# Fitting a minibinder to a Mucilaginibacter protein

A tryptophan, with a second one right beside it on the same helix, marked the modelled binding site on this target, a Mucilaginibacter protein annotated as "pathogenicity locus". Facing it was a helical minibinder of 63 residues.

Target sequence: MKKAINLELTAAEKLLLKSKKILIKDLPRYAIDELIAILNPASMRAKTLNALFEFQSVPSIGVKFAHDLMLLGYYNLAALKDKSGPELLDKYEQKTGAWTDPCVEDQFWLVVHYVNNPHSAKQWWHFTPDRKLFREKHGYPPTRPVKAWHLNYTGRAASSR

Starting binder: MSRLKRLLVLLIRKNPESLPEFAHYYDTALDEVGKVSLATLDRAIRGFYNRHRDLIDEIEAEE

Predicted structure:
């Protein structure tokens, strides 16, 4: 089954498409460049739409991980060509201030693989063995955050209190 | 966590391909915790939910 891509279209963007008689269900028929031209968004929104489209075109990669890549400053797959999964995970953890779910690193390994193998059908979990081997041999940088992704920060009041 | 468990079940029913993916979040959580437990399950659910929030939000909007 083909994976749906979430472009996070705004209400205004949806209305614009409707005014041009373009149905949401038909969006997969358009190249991303065509959709951006139709929507005519500001430059940063255009980059975001391209990122959402390109990153989610990778098998098993969803909208949240596309935002993780944008957090790191990446807006297209080509920008990842010279990167590695471990390198990207380490940068991500510095940005977020917590060590993260190892499944997230596997997704970084996948997108780097996909840039170099654009017909690959591999899923992020196919990289779990490679990630485990790498981290068993090389570990993590000494600057890795000590706060864990699965625990609440306790240095301030709970969110609602 | 009961709400997240219910939403996970609804998501899997609507998207059966999510079950194999959830199993990988569970396996990773099991490696980290070291035993089959409610703590392992909770961690797996949190990991899966964090990555699929948009699909869960869609299911909630339909309810």
């Amino acid at each position: 089954m083909k994976k749906a891509i979430n472009l996070e279209l705004t209400a205004a963007e949806k209305l614009l498409l409707k005014s041009k008689k373009i149905l949401i269900k038909d969006l997969p028929r358009y190249a991303i460049d065509e959709l951006i031209a139709i929507l005519n968004p500001a430059s940063m929104r255009a980059k975001t739409l391209n990122a959402l489209f390109e990153f989610q075109s990778v098998p098993s990669i969803g909208v949240k991980f596309a935002h993780d890549l944008m957090l790191l400053g990446y807006y297209n797959l080509a920008a990842l060509k010279d990167k590695s999964g471990p390198e990207l995970l380490d940068k991500y953890e510095q940005k977020t201030g917590a060590w993260t779910d190892p499944c997230v690193e596997d997704q970084f390994w996948l997108v780097v693989h996909y840039v170099n193998n654009p017909h690959s059908a591999k899923q992020w979990w196919h990289f779990t063995p490679d990630r485990k081997l790498f981290r068993e041999k090389h570990g993590y940088p000494p600057t890795r955050p000590v706060k864990a992704w699965h625990l609440n920060y306790t240095g301030r009041a709970a969110s609602s209190r | 966590m009961s709400r997240l468990k219910r939403l996970l079940v609804l998501l899997i029913r609507k998207n059966p391909e999510s079950l194999p993916e959830f199993a990988h979040y569970y396996d990773t959580a099991l490696d980290e915790v070291g035993k089959v437990s409610l703590a392992t399950l909770d961690r797996a659910i949190r990991g899966f939910y964090n990555r699929h929030r948009d699909l869960i939000d869609e299911i909630e909007a339909e309810e």

All structures and outcomes here came from computational prediction, not measurement. Each design was built from, and compared with, the best one so far, called the baseline. Headings and replacements always refer to binder residues.

## 1. Asp31, Arg43 and Asn50

This design changed aspartate 31 to asparagine, arginine 43 to glutamine and asparagine 50 to tyrosine. Asp31, on helix 2, had formed a salt bridge with target Lys132. On helix 3, Arg43 had rested on target Trp149 and His150, hydrogen-bonding to the latter, while Asn50 grazed the site.

Relative to the baseline, the predicted interaction was far weaker. No reliable pose emerged, and the loss could not be pinned on one replacement.

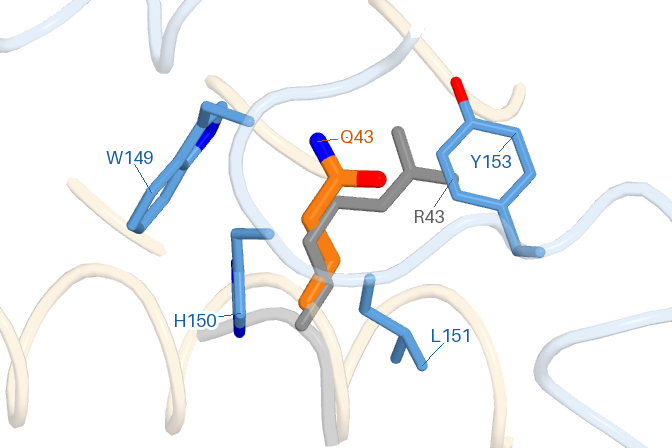
Arginine 43 to glutamine near target Trp149 and His150, with the old side chain gray, the new one orange and target residues blue. Throughout, dashed lines are the polar contacts of just the one model drawn; a bond that most other predictions lack is treated as absent in the text.

## 2. Asp54

Aspartate 54 to serine altered a helix 3 residue that had hydrogen-bonded to target Asn6 and leaned against target Val63.

The serine form was predicted to grip far less tightly and had no dependable placement. Serine may have been too short for this spot.

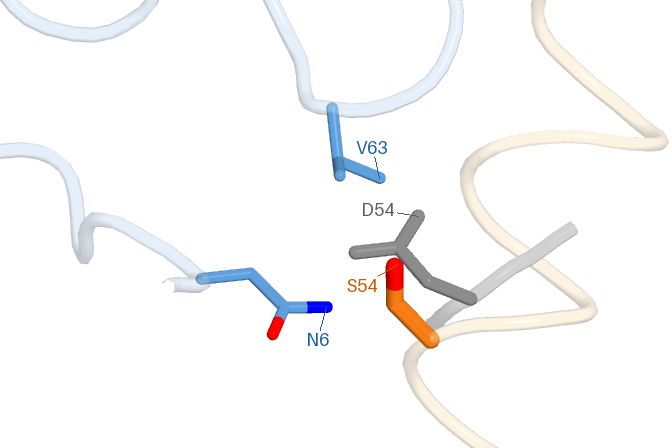
Aspartate 54 to serine, overlaid on the earlier pose beside target Asn6 and Val63.

## 3. Glu32, Arg43 and Asp54

Glutamate 32 to tyrosine joined arginine 43 to glutamine and aspartate 54 to serine. The original residues had met the target at Pro102, Trp149 and His150, and Asn6 and Val63, respectively.

The combination was expected to lower affinity sharply. Its pose was uncertain, though Ser54 alone had already produced a large drop.

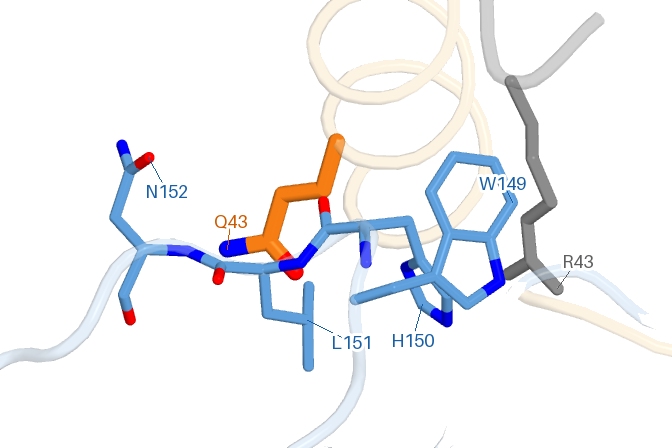
Arginine 43 to glutamine, overlaid on the earlier pose near target Trp149 and His150.

## 4. Asp54

Aspartate 54 to methionine put a long, nonpolar side chain where the acid had touched target Asn6 and Val63.

The modelled interaction was about as strong as before, and the baseline stayed. Met54 only brushed target Asn6, and binder Tyr25 lost its hydrogen bond to target Gln107. Position 54 apparently did not require a charge; perhaps methionine supplied bulk that serine lacked.

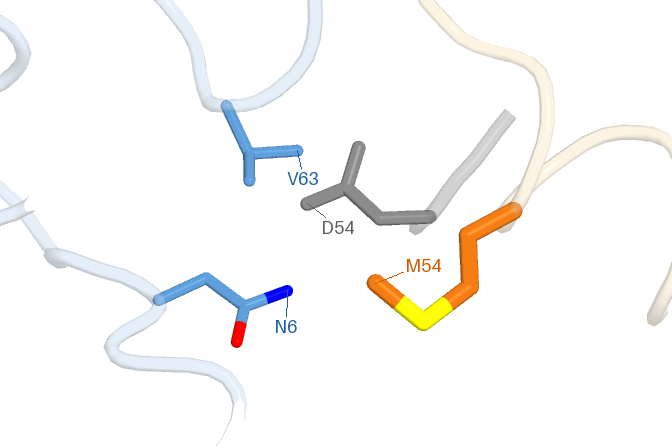
Aspartate 54 to methionine beside target Asn6 and Val63.

## 5. His24, Tyr25 and Glu32

Helix 2 received histidine 24 to methionine, tyrosine 25 to phenylalanine and glutamate 32 to aspartate. His24 had lain against target Trp124 and Trp125, Tyr25 had contacted target Cys103, Gln107 and Trp124, and Glu32 had touched target Pro102.

This form was computed to hold the target far less tightly. Without a trustworthy pose, the cause remained open.

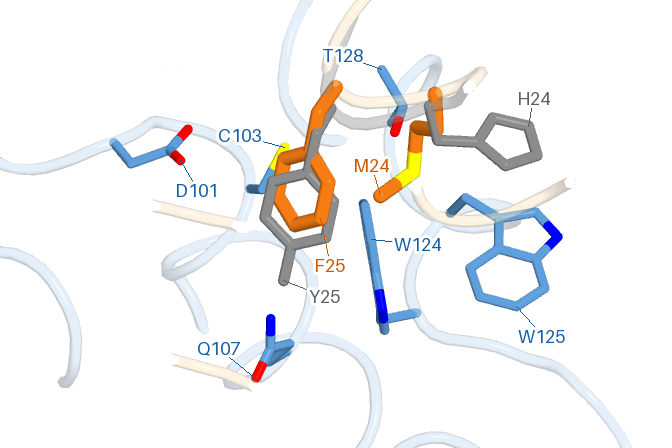
Histidine 24 to methionine and tyrosine 25 to phenylalanine, overlaid on the earlier pose near target Gln107, Trp124 and Trp125.

## 6. Glu17, Glu32 and Arg43

The replacements were glutamate 17 to methionine, glutamate 32 to lysine and arginine 43 to serine. Glu17 had skimmed target Met1, Glu32 had met target Pro102, and Arg43 had covered target Trp149 and His150.

Expected affinity fell steeply, with no convincing pose. Removing acids or shortening the arginine could each have contributed.

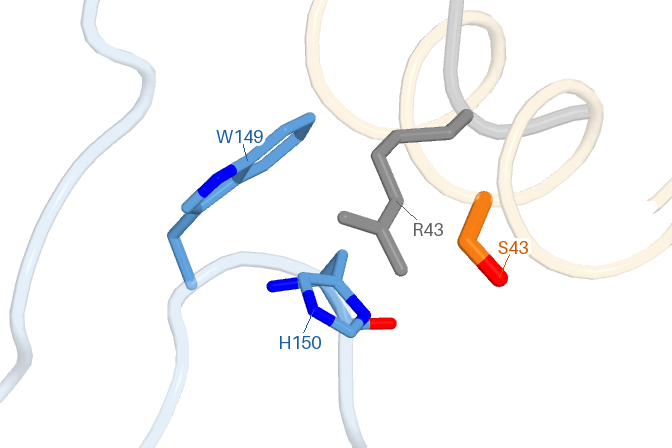
Arginine 43 to serine, overlaid on the earlier pose beside target Trp149 and His150.

## 7. Thr28

Threonine 28 to serine removed a methyl group from a helix 2 residue nestled against target Pro102 and Cys103.

The predicted interaction was weaker than the baseline's, and the binder's placement became uncertain. Since serine kept the hydroxyl, the methyl probably provided useful packing.

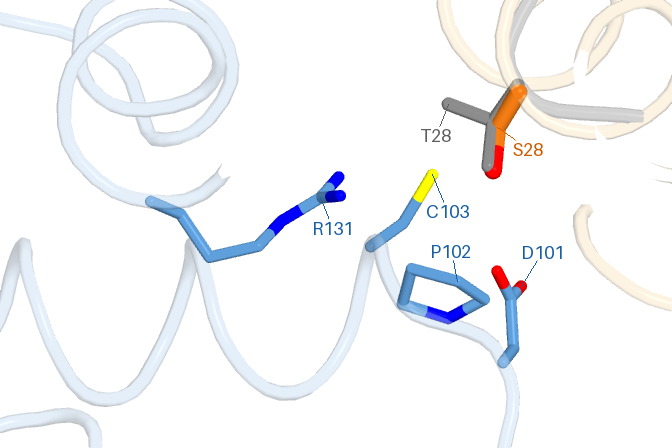
Threonine 28 to serine beside target Pro102 and Cys103.

## 8. His24

Histidine 24 to phenylalanine exchanged a polar ring for a nonpolar one. The histidine had pressed against target Trp124 and Trp125 and hydrogen-bonded to the latter.

The phenylalanine form had a much looser predicted grip and no reliable pose. An aromatic ring alone seemed insufficient, so histidine's smaller size or polarity may have mattered.

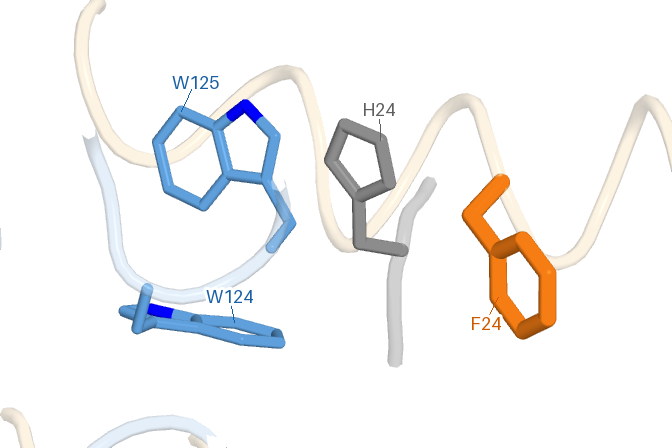
Histidine 24 to phenylalanine, overlaid on the earlier pose against target Trp124 and Trp125.

## 9. Pro20

Proline 20 to glutamate changed a helix 2 residue that had made no consistent contact with the target.

The replacement was expected to raise affinity greatly, and this design became the baseline. Glu20 lay against target Trp125 and hydrogen-bonded to it, probably because its longer, polar side chain reached where proline could not. Removing proline may also have steadied the helix.

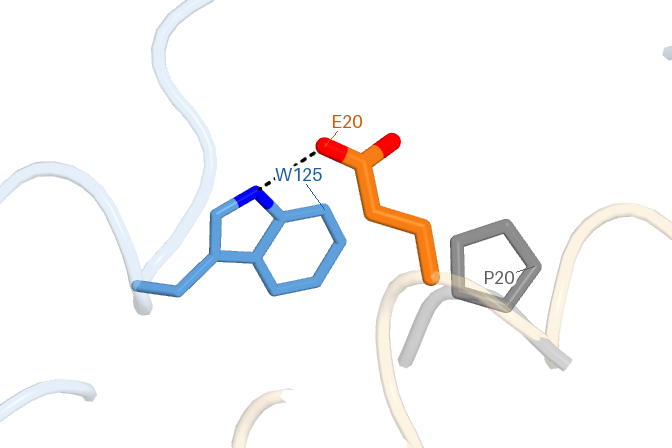
Proline 20 to glutamate beside target Trp125.

## 10. Glu20, Gly47 and Arg51

This design combined glutamate 20 to proline, glycine 47 to serine and arginine 51 to glutamine. Glu20 had engaged target Trp125, and Gly47 had grazed target Asp101 and Trp149. Arg51 had formed a salt bridge with target Asp68 while touching target Lys64, Phe65 and Val104.

Together they weakened the predicted interaction. Ser47 and Gln51 hydrogen-bonded to target Asp101 and Gln107, respectively, while binder Tyr25 lost its bond to the latter. Giving up Glu20 plausibly outweighed any gains.

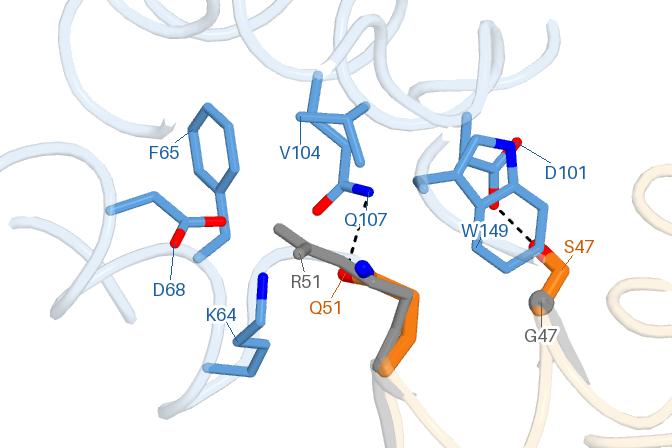
Glycine 47 to serine and arginine 51 to glutamine near target Lys64, Asp68, Asp101 and Gln107.

## 11. Glu32

Glutamate 32 to serine shortened the helix 2 side chain resting on target Pro102.

This form was predicted to grip less tightly. Ser32 scarcely reached that proline, suggesting that glutamate's length had helped cover its ring.

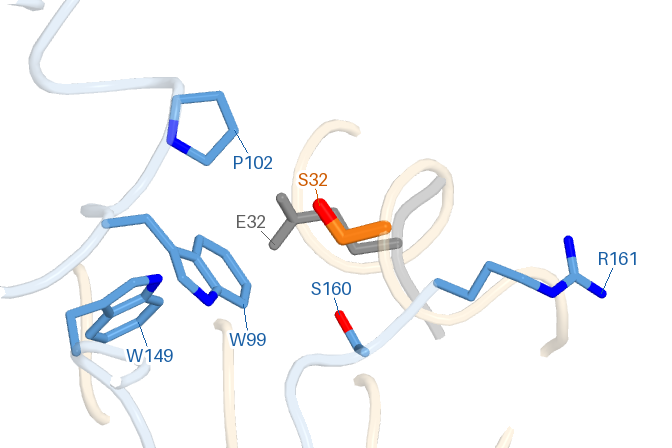
Glutamate 32 to serine near target Trp99 and Pro102.

## 12. Arg46

Arginine 46 to leucine replaced a helix 3 residue that had hydrogen-bonded to the backbone of target His150.

Expected affinity rose, and the replacement was carried forward alongside Glu20. Leu46 settled against target Trp149 and His150. Their flat rings likely gained more from a nonpolar neighbor than the backbone bond had offered.

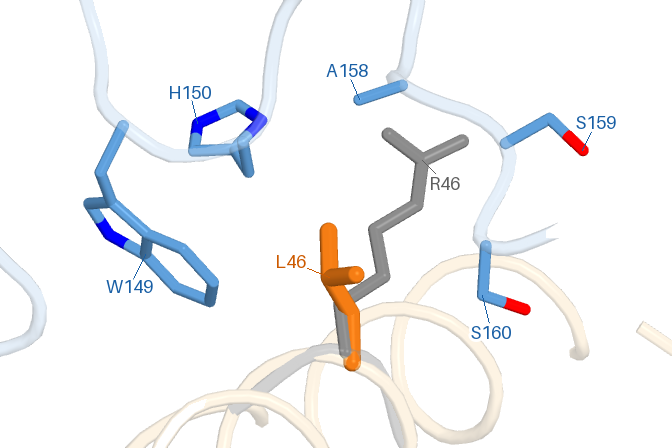
Arginine 46 to leucine beside target Trp149 and His150.

## 13. His24

Histidine 24 to arginine introduced a long, charged side chain. In this baseline the histidine had touched target Trp124 and Trp125 without a hydrogen bond.

The computed interaction was weaker. Arg24 touched the same tryptophans, so the contacts did not explain the difference.

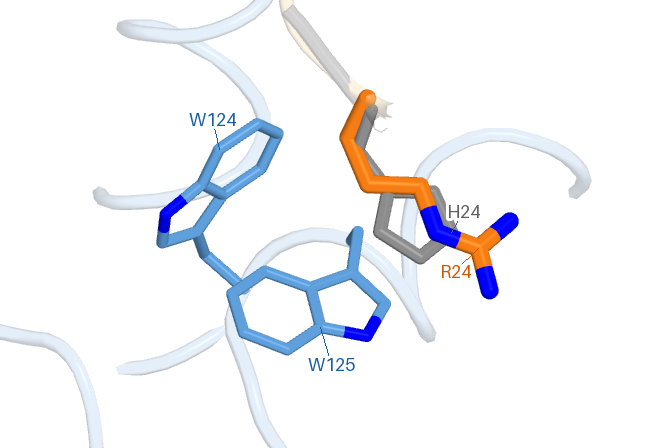
Histidine 24 to arginine against target Trp124 and Trp125.

## 14. Glu17

Glutamate 17 to methionine came alone this time, at a helix 2 position that had only brushed target Met1.

The methionine form was predicted to hold on far less tightly and could not be placed reliably. So faint a contact hardly explained this, though the lost negative charge might have mattered.

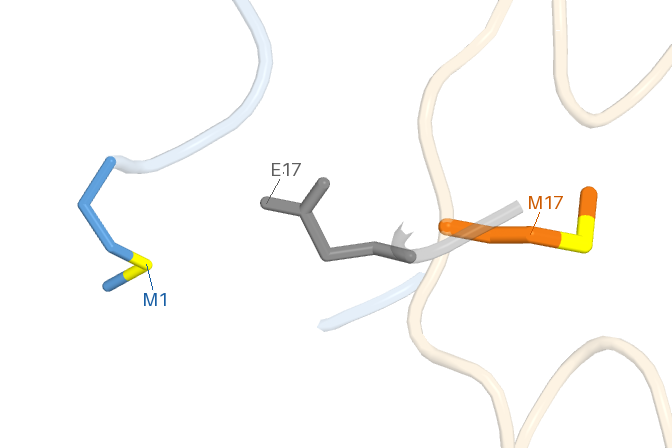
Glutamate 17 to methionine near target Met1.

## 15. Glu17, Asp31 and Asn50

Glutamate 17 to serine accompanied aspartate 31 to alanine and asparagine 50 to serine. Asp31 had paired with target Lys132, while Glu17 had skimmed target Met1, and Asn50 target Lys64 and Trp149.

The set was expected to lower affinity greatly. Ser17 and Ala31 made no lasting contacts, and Ser50 grazed target Lys64 and Tyr153. The missing salt bridge was one suspect, the loss of Glu17 another.

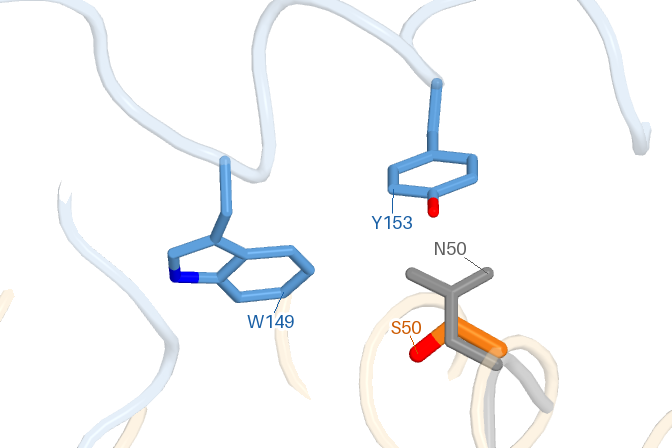
Asparagine 50 to serine near target Trp149 and Tyr153.

## 16. Met1, Thr28 and Ile59

The replacements were methionine 1 to aspartate, threonine 28 to serine and isoleucine 59 to tryptophan. Binder Met1 had brushed target Ser160, Thr28 had fitted against target Pro102 and Cys103, and Ile59 had lacked a regular target partner.

The predicted interaction weakened. Neither Asp1 nor Trp59 engaged the target, although Glu32 gained contact with target Trp99. Ser28 only skimmed its patch, consistent with a packing role for threonine's methyl.

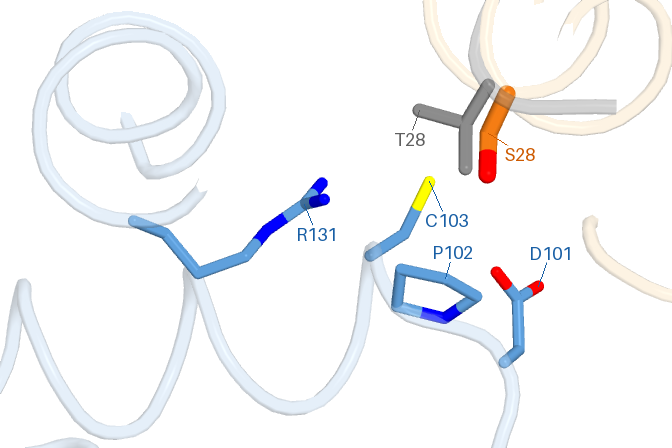
Threonine 28 to serine near target Asp101, Pro102 and Cys103.

## 17. Glu58

Glutamate 58 to leucine changed a helix 3 residue with no persistent target contact.

The leucine form had a looser modelled grip. Leu58 also stayed off the target, leaving the result unexplained by contacts.

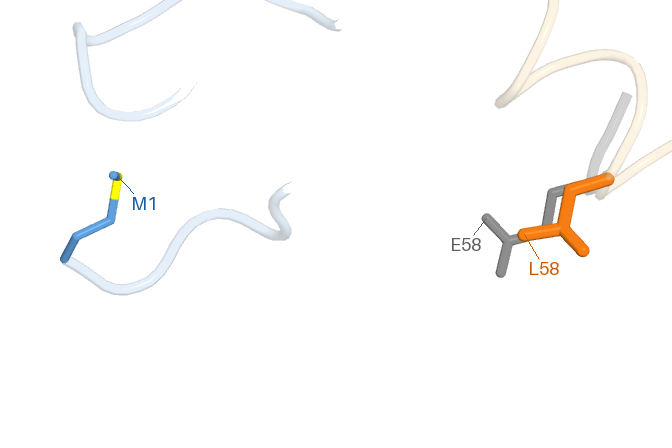
Glutamate 58 to leucine, shown with target Met1.

## 18. Met1, Asn15 and Thr28

This design changed methionine 1 to tyrosine, asparagine 15 to isoleucine and threonine 28 to valine. The binder's loop residues Met1 and Asn15 had grazed target Ser160 and rested on target Met1, respectively, while Thr28 had met target Pro102 and Cys103.

Expected affinity dropped sharply. The binder shifted, and none of the new residues held a steady contact. Valine resembles threonine without its hydroxyl, but its effect was not isolated.

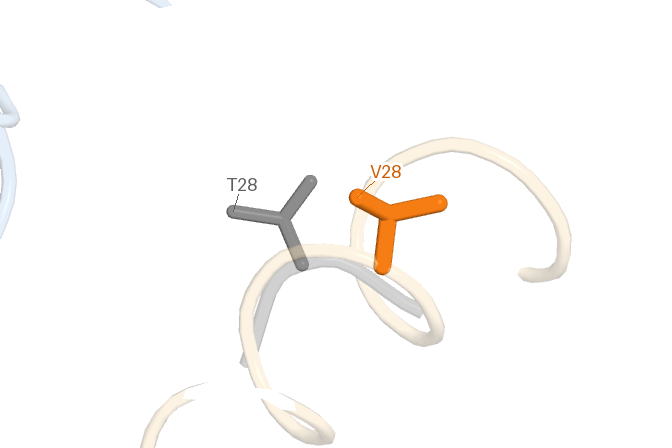
Threonine 28 to valine, with the earlier binder overlaid on the new pose and no target residue near enough to draw.

## 19. Arg13, Arg51 and Ile56

Arginine 13 to lysine came with arginine 51 to glutamine and isoleucine 56 to phenylalanine. Only Arg51 had consistently touched the target, pairing with its Asp68 and leaning on its Val104, close to its positively charged Lys64.

The predicted interaction was stronger, making this the baseline. Gln51 took over from binder Tyr25 in hydrogen-bonding to target Gln107, while Lys13 and Phe56 found no regular target partners. Relief of charge repulsion may have helped, but no single replacement could be credited.

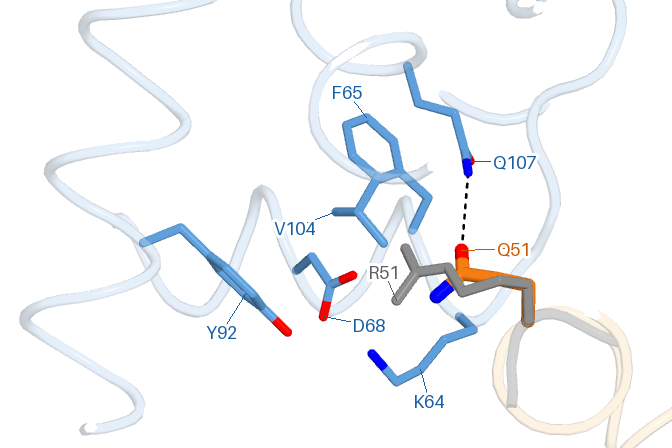
Arginine 51 to glutamine among target Lys64, Asp68, Val104 and Gln107.

## What the predictions favored

Design 19 was the best overall, carrying Lys13, Glu20, Leu46, Gln51 and Phe56. It had a confidently modelled interface and far stronger predicted binding than the start.

Final binder: MSRLKRLLVLLIKKNPESLEEFAHYYDTALDEVGKVSLATLDRAILGFYNQHRDLFDEIEAEE

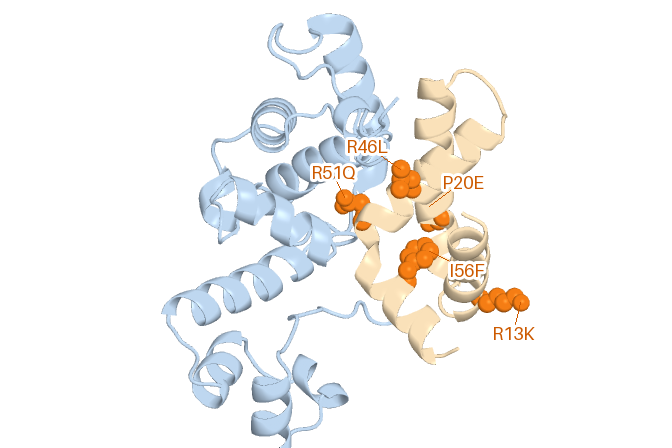
The final complex, with the target pale blue, the binder pale orange and side chains differing from the start as orange spheres.

On binder helix 2, the predictions favored glutamate at 20 and histidine at 24, which joined Glu21 and Tyr25 around target Trp124 and Trp125. They preferred threonine at 28 and glutamate at 32 against target Pro102. Asp31 supplied a salt bridge to target Lys132, though it was never varied alone.

On helix 3, they favored nonpolar leucine at 46 alongside Arg43, over target Trp149 and His150. Neutral, polar glutamine at 51 suited target Gln107, at least in combination, and position 54 accepted aspartate or methionine.

The predictions argued against proline at 20, phenylalanine or arginine at 24, and shrinking 28, 32 or 54 to serine. They also disfavored trading Glu17 or Glu58 for the nonpolar residues tried, even though neither acid made much contact with the target.